Student: Which surface of the target does this 70-residue minibinder cover? The target is a CAP domain-containing protein from Corynebacterium, and these are the starting sequences.
Target: MLYPSRMRTLSAAVFISLGMCATTTLSAAPAFAFAPLIAGSSHSSSNPSIPVALPGVHREMPANHDTTHAEQETIRLLNEERVRRGMRPLQSTGFHADLAHQHSGFMAGSGEFHHSTLPERYYVGENILMANYLRWDSCFKLWLNSPSHRDNMLNPAFTKIGVSIVPSLDGNYYATMILGY
Starting binder: MKKRKILIVLDGKFFFRVGGEVYVMTRRDTIELEDTDDDEEFEEQIREAFESFEDDWEEELEEFRRRHRR

In silico complex, binder last:
Amino acid sequence: MLYPSRMRTLSAAVFISLGMCATTTLSAAPAFAFAPLIAGSSHSSSNPSIPVALPGVHREMPANHDTTHAEQETIRLLNEERVRRGMRPLQSTGFHADLAHQHSGFMAGSGEFHHSTLPERYYVGENILMANYLRWDSCFKLWLNSPSHRDNMLNPAFTKIGVSIVPSLDGNYYATMILGY
Amino acid sequence: MKKRKILIVLDGKFFFRVGGEVYVMTRRDTIELEDTDDDEEFEEQIREAFESFEDDWEEELEEFRRRHRR
């Protein structure tokens, strides 16, 4: 169930930072079969093990500690958008979910916010997000409204998806979306 | 708590093809919103936060194409 959210009619104070665009030349590989790493240690659910909402942190979803729901809704909403635009829906897979979870878990545990090496290793797209806020649909809306992240989500060549959202003791949620084949 | 600040950092990593070469690009964005109970106002804040990014992103892609055509 959605957490009710209301907006005032006032304009938000917005801090916009143009990100640094980094470019790395990648050897052209026309198609690439990824390693079958998913069977033995697959983590298809990113259910957080935090027993309660973090005390004194107002950014937490109240009483709803189910990041799994937010992960599932992100995939569902993206697929609705892709289908509305005439694209095929992405298939959620345990392999891509595990890749996403490994990276979200790393960021949540370390507090470091940066891309993994998964895009170069498996030829996947990677969107990441850190926020002191989580609603069931917030990752989707934030990523979709960012043009560069939206380009990954709406790339018609991708066929597979994994999403993982992991809460951290630092009061943030760390999210990773992996888009692949 | 009506006026607390929400800080969001996003970063995307994507493949971008220019000619016969494939490049990996990243882009980081940081935005700040005000917490609100109103879903429409929250969505409007998001749209406003990214409004200028469309033009900036298109210019970055064009500059990248020009730089790597040569």
């Amino acid at each position: 169930m959605l957490y009710p959210s209301r907006m005032r009619t006032l304009s938000a104070a917005v801090f916009i930072s143009l990100g640094m665009c980094a470019t790395t030349t990648l050897s052209a590989a026309p198609a690439f079969a990824f390693a079958p790493l998913i069977a033995g240690s697959s983590h298809s659910s990113s259910n957080p093990s935090i027993p309660v909402a973090l005390p004194g942190v107002h950014r937490e979803m109240p009483a709803n500690h189910d990041t799994t729901h937010a992960e599932q809704e992100t995939i569902r909403l993206l697929n609705e958008e892709r289908v509305r635009r005439g694209m095929r829906p992405l298939q959620s897979t345990g392999f891509h979910a595990d890749l996403a979870h490994q990276h979200s878990g790393f960021m949540a545990g370390s507090g470091e916010f940066h891309h993994s090496t998964l895009p170069e290793r498996y030829y996947v797209g990677e969107n990441i997000l850190m926020a002191n806020y989580l609603r069931w649909d917030s990752c989707f809306k934030l990523w979709l409204n960012s043009p560069s992240h939206r380009d990954n989500m709406l790339n018609p060549a991708f066929t597979k998806i994994g999403v993982s959202i992991v809460p951290s003791l630092d009061g943030n949620y760390y999210a990773t979306m992996i888009l692949g084949y | 708590m009506k006026k607390r600040k929400i800080l969001i950092v996003l970063d995307g990593k994507f493949f971008f093809r220019v000619g016969g070469e494939v490049y990996v690009m990243t882009r980081r964005d940081t935005i700040e919103l005000e917490d609100t109970d109103d879903d429409e106002e929250f969505e409007e804040q998001i749209r406003e936060a990214f409004e200028s990014f469309e033009d900036d992103w298109e210019e970055e892609l064009e500059e990248f194409r020009r730089r790597h055509r040569r």

Tutor: In the model, the binder's first strand lies along the target strand G125 to A131, pairing backbone to backbone with I128 and M130, and its helix rests on the target's K141 to D151. The middle is greasy, around the target's L129, A131 and L142. Charges ring it: E120, R135, K141 and R150. Structures and outcomes here are all computed, with each change judged by how sure a structure prediction model is of the interface. Nothing has been measured, so whether any version really binds is unknown.

Student: Round one makes two changes to the starting design: I to E at position 8, in the first strand, and E to M at position 41, in the helix. I8 sits against the target's L129, A131 and L142, while E41 has no steady contact. What happens?

Tutor: The pair is a far poorer predicted binder, so the start remains the incumbent. The model no longer settles on a placement, leaving no new contacts to read. A likely reason is the negative charge put among greasy side chains, though E41M can't be ruled out.

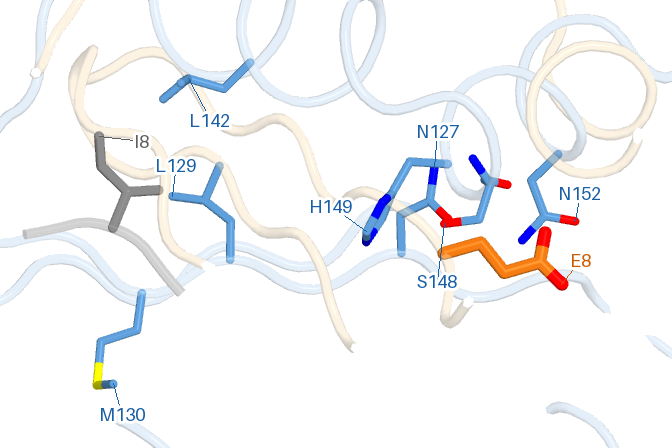
I to E at position 8, with the old side chain gray, the new one orange and target residues including L129 and L142 blue, the variant laid onto the earlier pose. Only one of the repeated predictions is pictured each time, with dashes for its possible hydrogen bonds; the description keeps to bonds found in a majority of the models.

Student: Next, F to K at position 64, late in the helix, where F64 touches nothing steadily.

Tutor: The predicted effect is neutral, and the change is not kept. K64 only grazes the target's A12, and the binder shifts a little. This position probably lies outside the working interface.

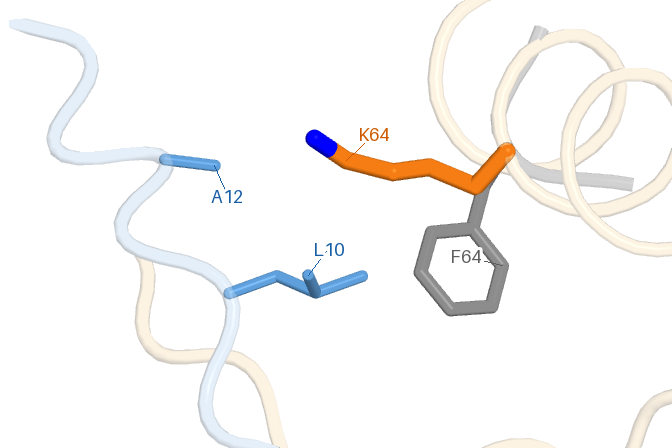
F to K at position 64, with the target's L10 and A12.

Student: Round three pairs K to N at position 5, in the first strand, with E to Y at position 32, in the second. K5 just brushes the target's N132, and E32 has no steady partner. Does it matter?

Tutor: Very much: the double change strongly underperforms in silico, and the incumbent stands. Again the model finds no placement it trusts. Such slight contacts don't explain so large a drop, and the two changes can't be separated.

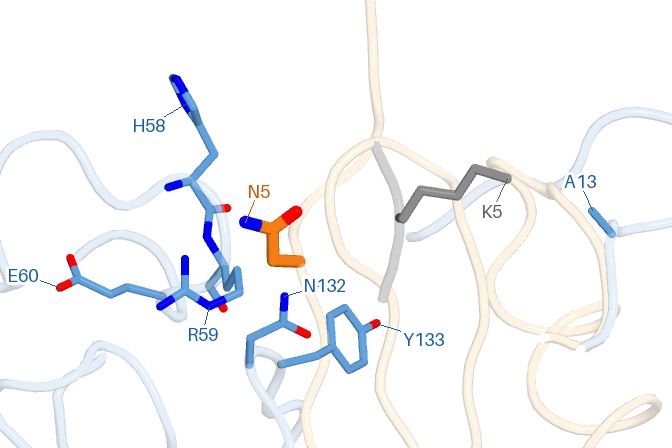
K to N at position 5, laid onto the earlier pose, with target residues including N132 and Y133.

Student: Now D to S at position 11, mid-strand, and V to P at position 24, in the second strand. D11 touches the target's F113, H115 and I128, hydrogen-bonds to H115, and has backbone bonds to I128 and H149. V24 lightly meets L26 and E120.

Tutor: This pair outperforms the start in silico and becomes the incumbent. S11 keeps every one of those contacts, while P24 has none that is steady. Elsewhere, binder D35 gains a salt bridge with the target's R135, but K13 loses its own with E120. The contacts give no clear reason, and the credit is shared.

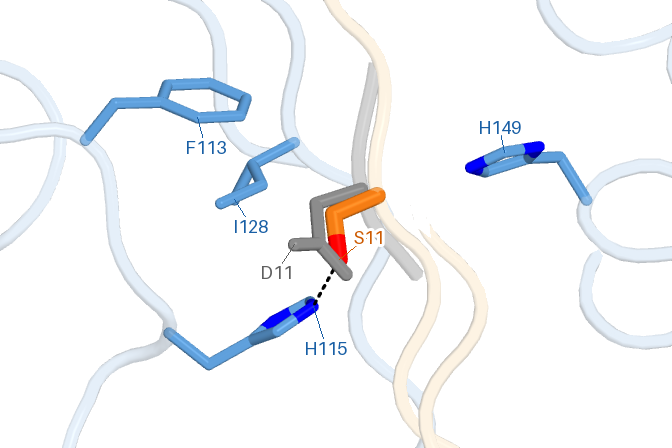
D to S at position 11, the old binder laid onto the new pose, with the target's F113, H115, I128 and H149.

Student: On that incumbent, three changes: I to M at position 6, in the first strand, plus Q to Y at position 45 and E to W at position 48, both in the helix. I6 sits on the target's Y133; the other two touch nothing steadily.

Tutor: The trio is a poorer predicted binder and is dropped. M6 still meets Y133, and Y45 and W48 find no steady contact. D35 even gains a hydrogen bond to Y133, so the contacts leave the loss unexplained.

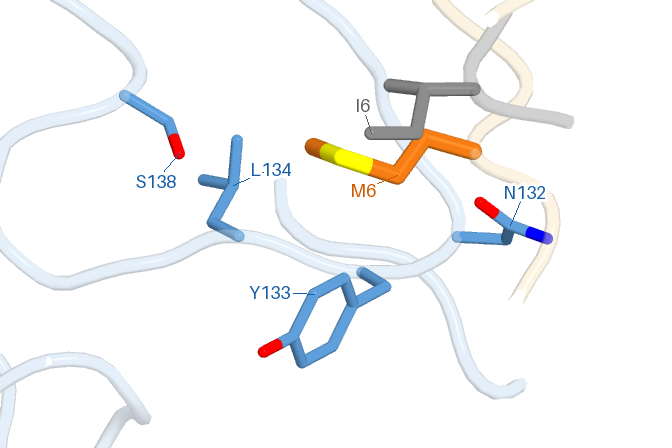
I to M at position 6, with target residues including N132 and Y133.

Student: Round six combines V to D at position 22 and R to Y at position 27, in the second strand, with A to E at position 49, in the helix. Only R27 has a steady contact, with the target's S148.

Tutor: The predicted effect is negative, so the incumbent holds. Y27 still touches S148, and D22 and E49 gain nothing. No contact accounts for the drop, and no single change can be blamed.

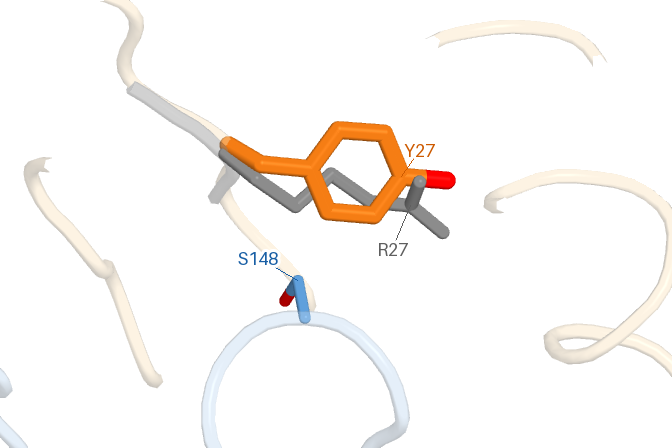
R to Y at position 27, the old binder laid onto the new pose, with the target's S148.

Student: Then G to A at position 12 and F to P at position 15, at the first strand's far end, with M to L at position 25, in the second. G12 offers a backbone bond to the target's H149, F15 meets Y123 and V124, and M25 touches nothing steadily.

Tutor: Together they make a better predicted binder, and all three are carried forward. A12 keeps the backbone bond and now also touches S148 and H149. P15 holds Y123 and trades V124 for F158; L25 stays idle. K13 regains its salt bridge with E120. The small side chain added at 12 may help, but the credit belongs to the group.

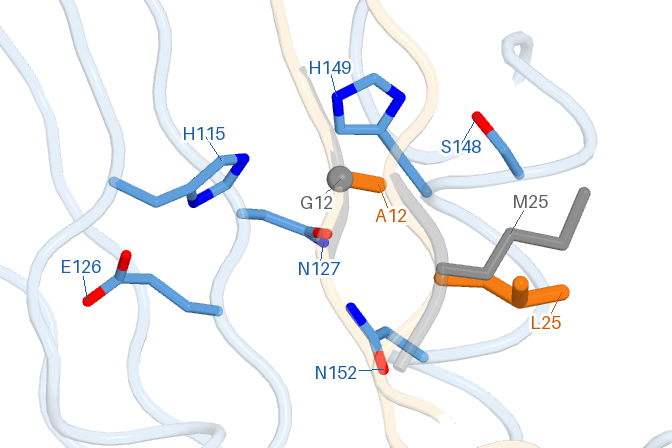
G to A at position 12 and M to L at position 25, the old binder laid onto the new pose, with target residues including S148 and H149.

Student: Round eight swaps L to N at position 10, in the first strand, and I to S at 46 and F to Q at 50, in the helix. L10 covers the target's L129 and H149; I46 covers K141, L142 and N145; F50 covers L142, N145 and S146.

Tutor: The trio underperforms badly in silico, and the incumbent stays. There are new hydrogen bonds: N10 to W143 and H149, S46 to N145, Q50 to the backbone of L142. But N10 loses L129, and S46 loses K141 and L142. Polar groups probably can't replace the greasy cover here, although the three share the blame.

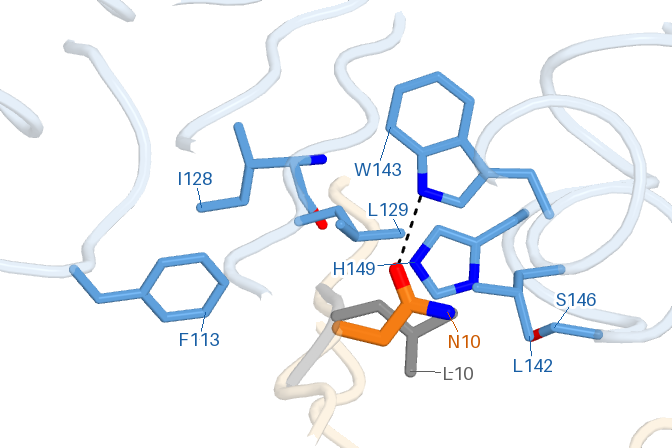
L to N at position 10, with target residues including L129, W143 and H149.

Student: Now one change alone, S back to D at position 11. S11 still has the contacts listed earlier, with F113, H115, I128 and H149.

Tutor: It comes out level with the incumbent, which keeps S11. D11 makes the same contacts. So in this background serine has no clear advantage over aspartate, and the earlier gain may owe little to it.

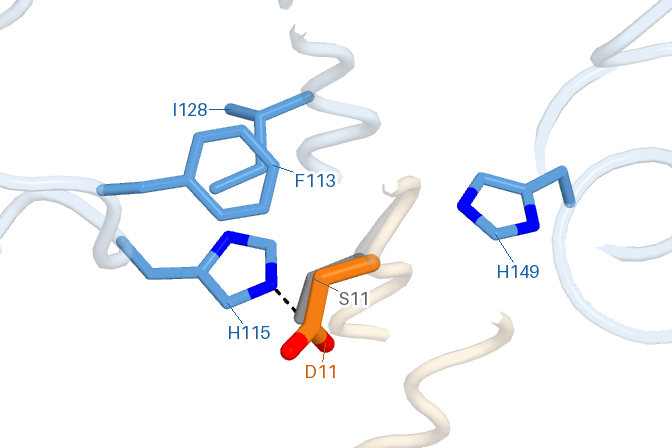
S to D at position 11, with the target's F113, H115, I128 and H149.

Student: R to I at position 4, just before the first strand, V to I at position 9, within it, and L to V at position 61, in the helix. R4 rests on the target's Y133, V9 touches F113 and pairs with M130, and L61 skims D151.

Tutor: As a set they make a poorer predicted binder, and none is kept. I9 preserves V9's contacts, but I4 and V61 lose theirs. Losing R4's hold on Y133 may contribute, though the set doesn't isolate it.

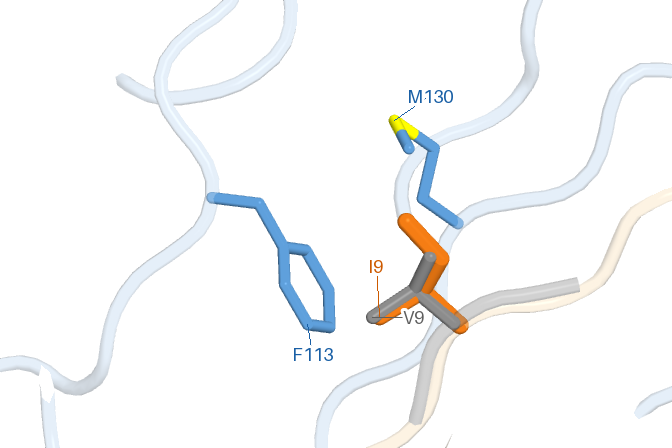
V to I at position 9, with the target's F113 and M130.

Student: A single change next: F to V at position 14, in the first strand, where F14 lies against the target's N152.

Tutor: The predicted effect is positive, and V14 joins the incumbent. It still touches N152, while neighbouring P15 recovers V124. As the only change, it earns the credit. Perhaps a smaller side chain suits this spot better, but the contacts only hint at that.

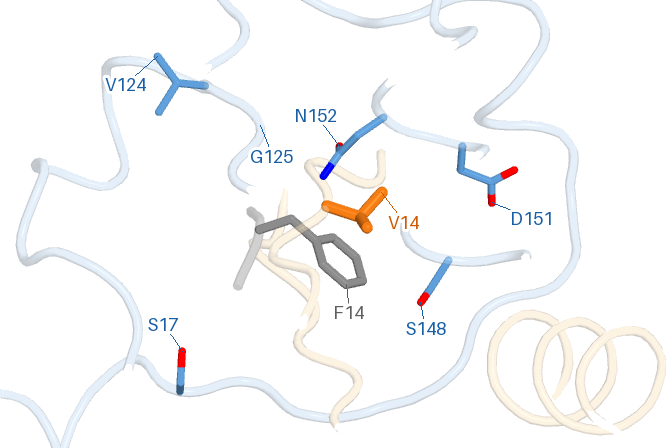
F to V at position 14, with target residues including V124 and N152.

Student: What about F to Y at position 42, early in the helix? F42 sits on the target's R135.

Tutor: No real difference is predicted, so F42 stays. Y42 keeps R135 and adds a hydrogen bond to S138, which evidently brings little by this measure.

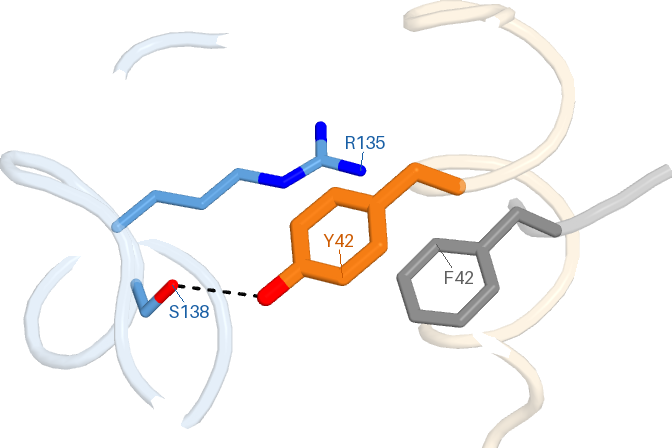
F to Y at position 42, with the target's R135 and S138.

Student: D to E at position 35, in the loop before the helix, with E to R at position 59, in the helix. D35 touches the target's Y133 and has a salt bridge with R135; E59 contacts nothing steadily.

Tutor: The result is a tie, and the incumbent is unchanged. E35 loses both partners despite carrying the same charge, and R59 finds none. The D35 salt bridge therefore looks dispensable in the prediction.

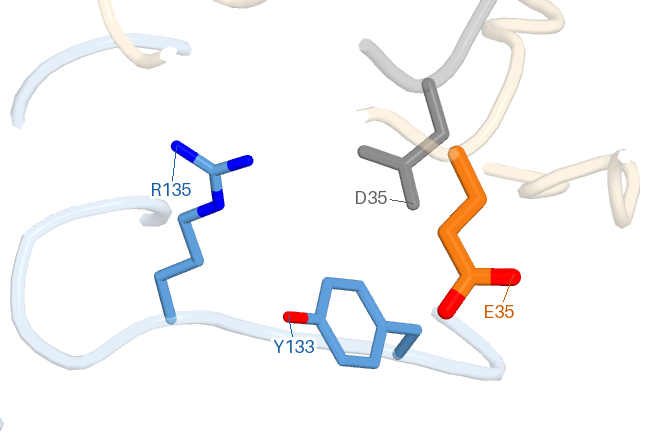
D to E at position 35, with the target's Y133 and R135.

Student: Round fourteen: R to Q at position 17, in the first strand, R to T at 27, in the second, and T to E at 36, in the loop. R17 is idle, R27 touches the target's S148, and T36 has a backbone bond to R135.

Tutor: In silico the trio neither outperforms nor underperforms, and it isn't adopted. T27 keeps S148 and adds a hydrogen bond to it, E36 retains the backbone bond, and Q17 stays idle. With the main contacts intact, a level result is unsurprising.

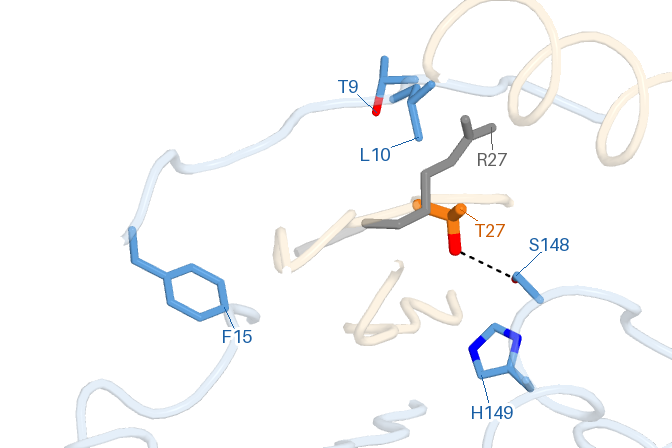
R to T at position 27, with target residues including S148 and H149.

Student: R to E at position 17, R to H at position 28, in the second strand, and E to R at position 60, in the helix? Only R28 has a steady contact, with the target's F113.

Tutor: The predicted effect is again negligible, and the incumbent stays. H28 still covers F113, E17 merely skims S5, and R60 reaches nothing. An aromatic ring seems able to stand in for arginine at 28.

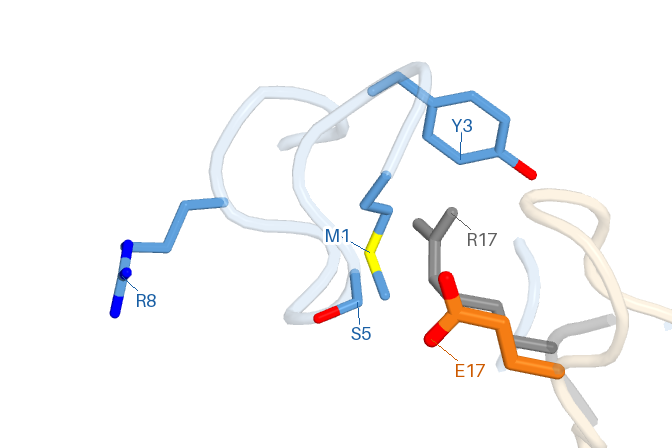
R to E at position 17, with target residues including S5 and R8.

Student: And F to H at position 53, in the helix, where F53 meets the target's P147?

Tutor: It is on a par with the incumbent, so F53 remains. H53 still meets P147, though F50 lets go of L142. Either ring appears to serve here.

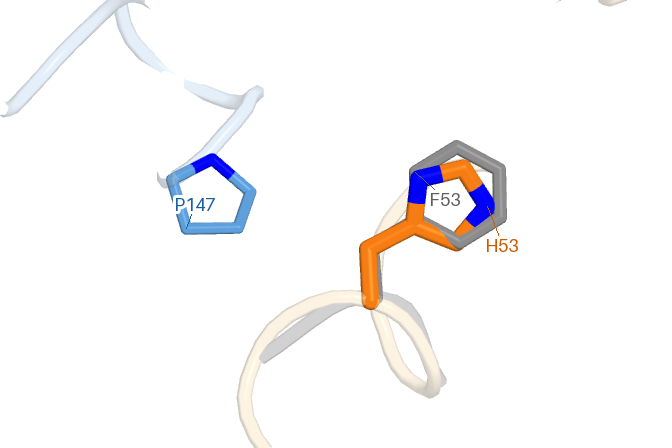
F to H at position 53, with the target's P147.

Student: So which design ends up best?

Tutor: The one with S11, A12, V14, P15, P24 and L25. It is a far better predicted binder than the start, and the model is confident of its interface.
Best design: MKKRKILIVLSAKVPFRVGGEVYPLTRRDTIELEDTDDDEEFEEQIREAFESFEDDWEEELEEFRRRHRR

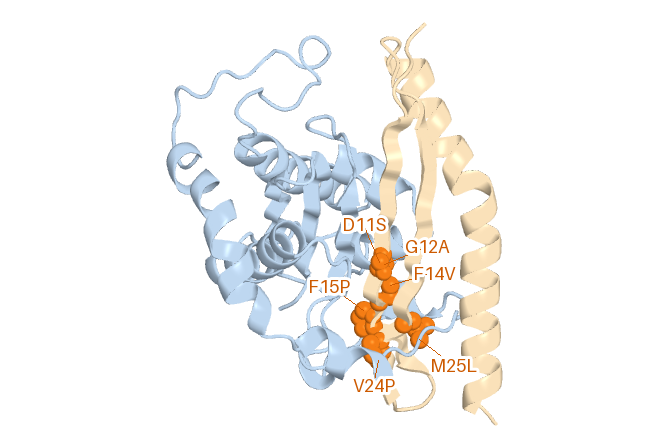
The whole final complex, target pale blue and binder pale orange, with the side chains that differ from the start as orange spheres.

Student: What, then, does this target want from a binder?

Tutor: The predictions favor a first strand, positions 7 to 13, that pairs with the target's E126 to N132. Positions 8, 10, 46 and 50 call for greasy side chains over L129, A131 and L142; a charge at 8, or polar groups at the other three together, came with the heaviest losses. At 14, valine beats phenylalanine. Alanine at 12 and proline at 15 and 24 arrived in winning groups, so their separate worth is unknown.

Around the rim, opposite charges fit: K13 with E120, D39 with R135, E43 with K141, E54 with R150. No round tests those four directly. Other places are forgiving: serine or aspartate at 11, phenylalanine or tyrosine at 42, phenylalanine or histidine at 53. Be wary of changing R4, K5 or I6, since each change there came in a losing group, though none was tried alone. And don't count hydrogen bonds as gains in themselves: in round eight, new ones came with a large predicted loss.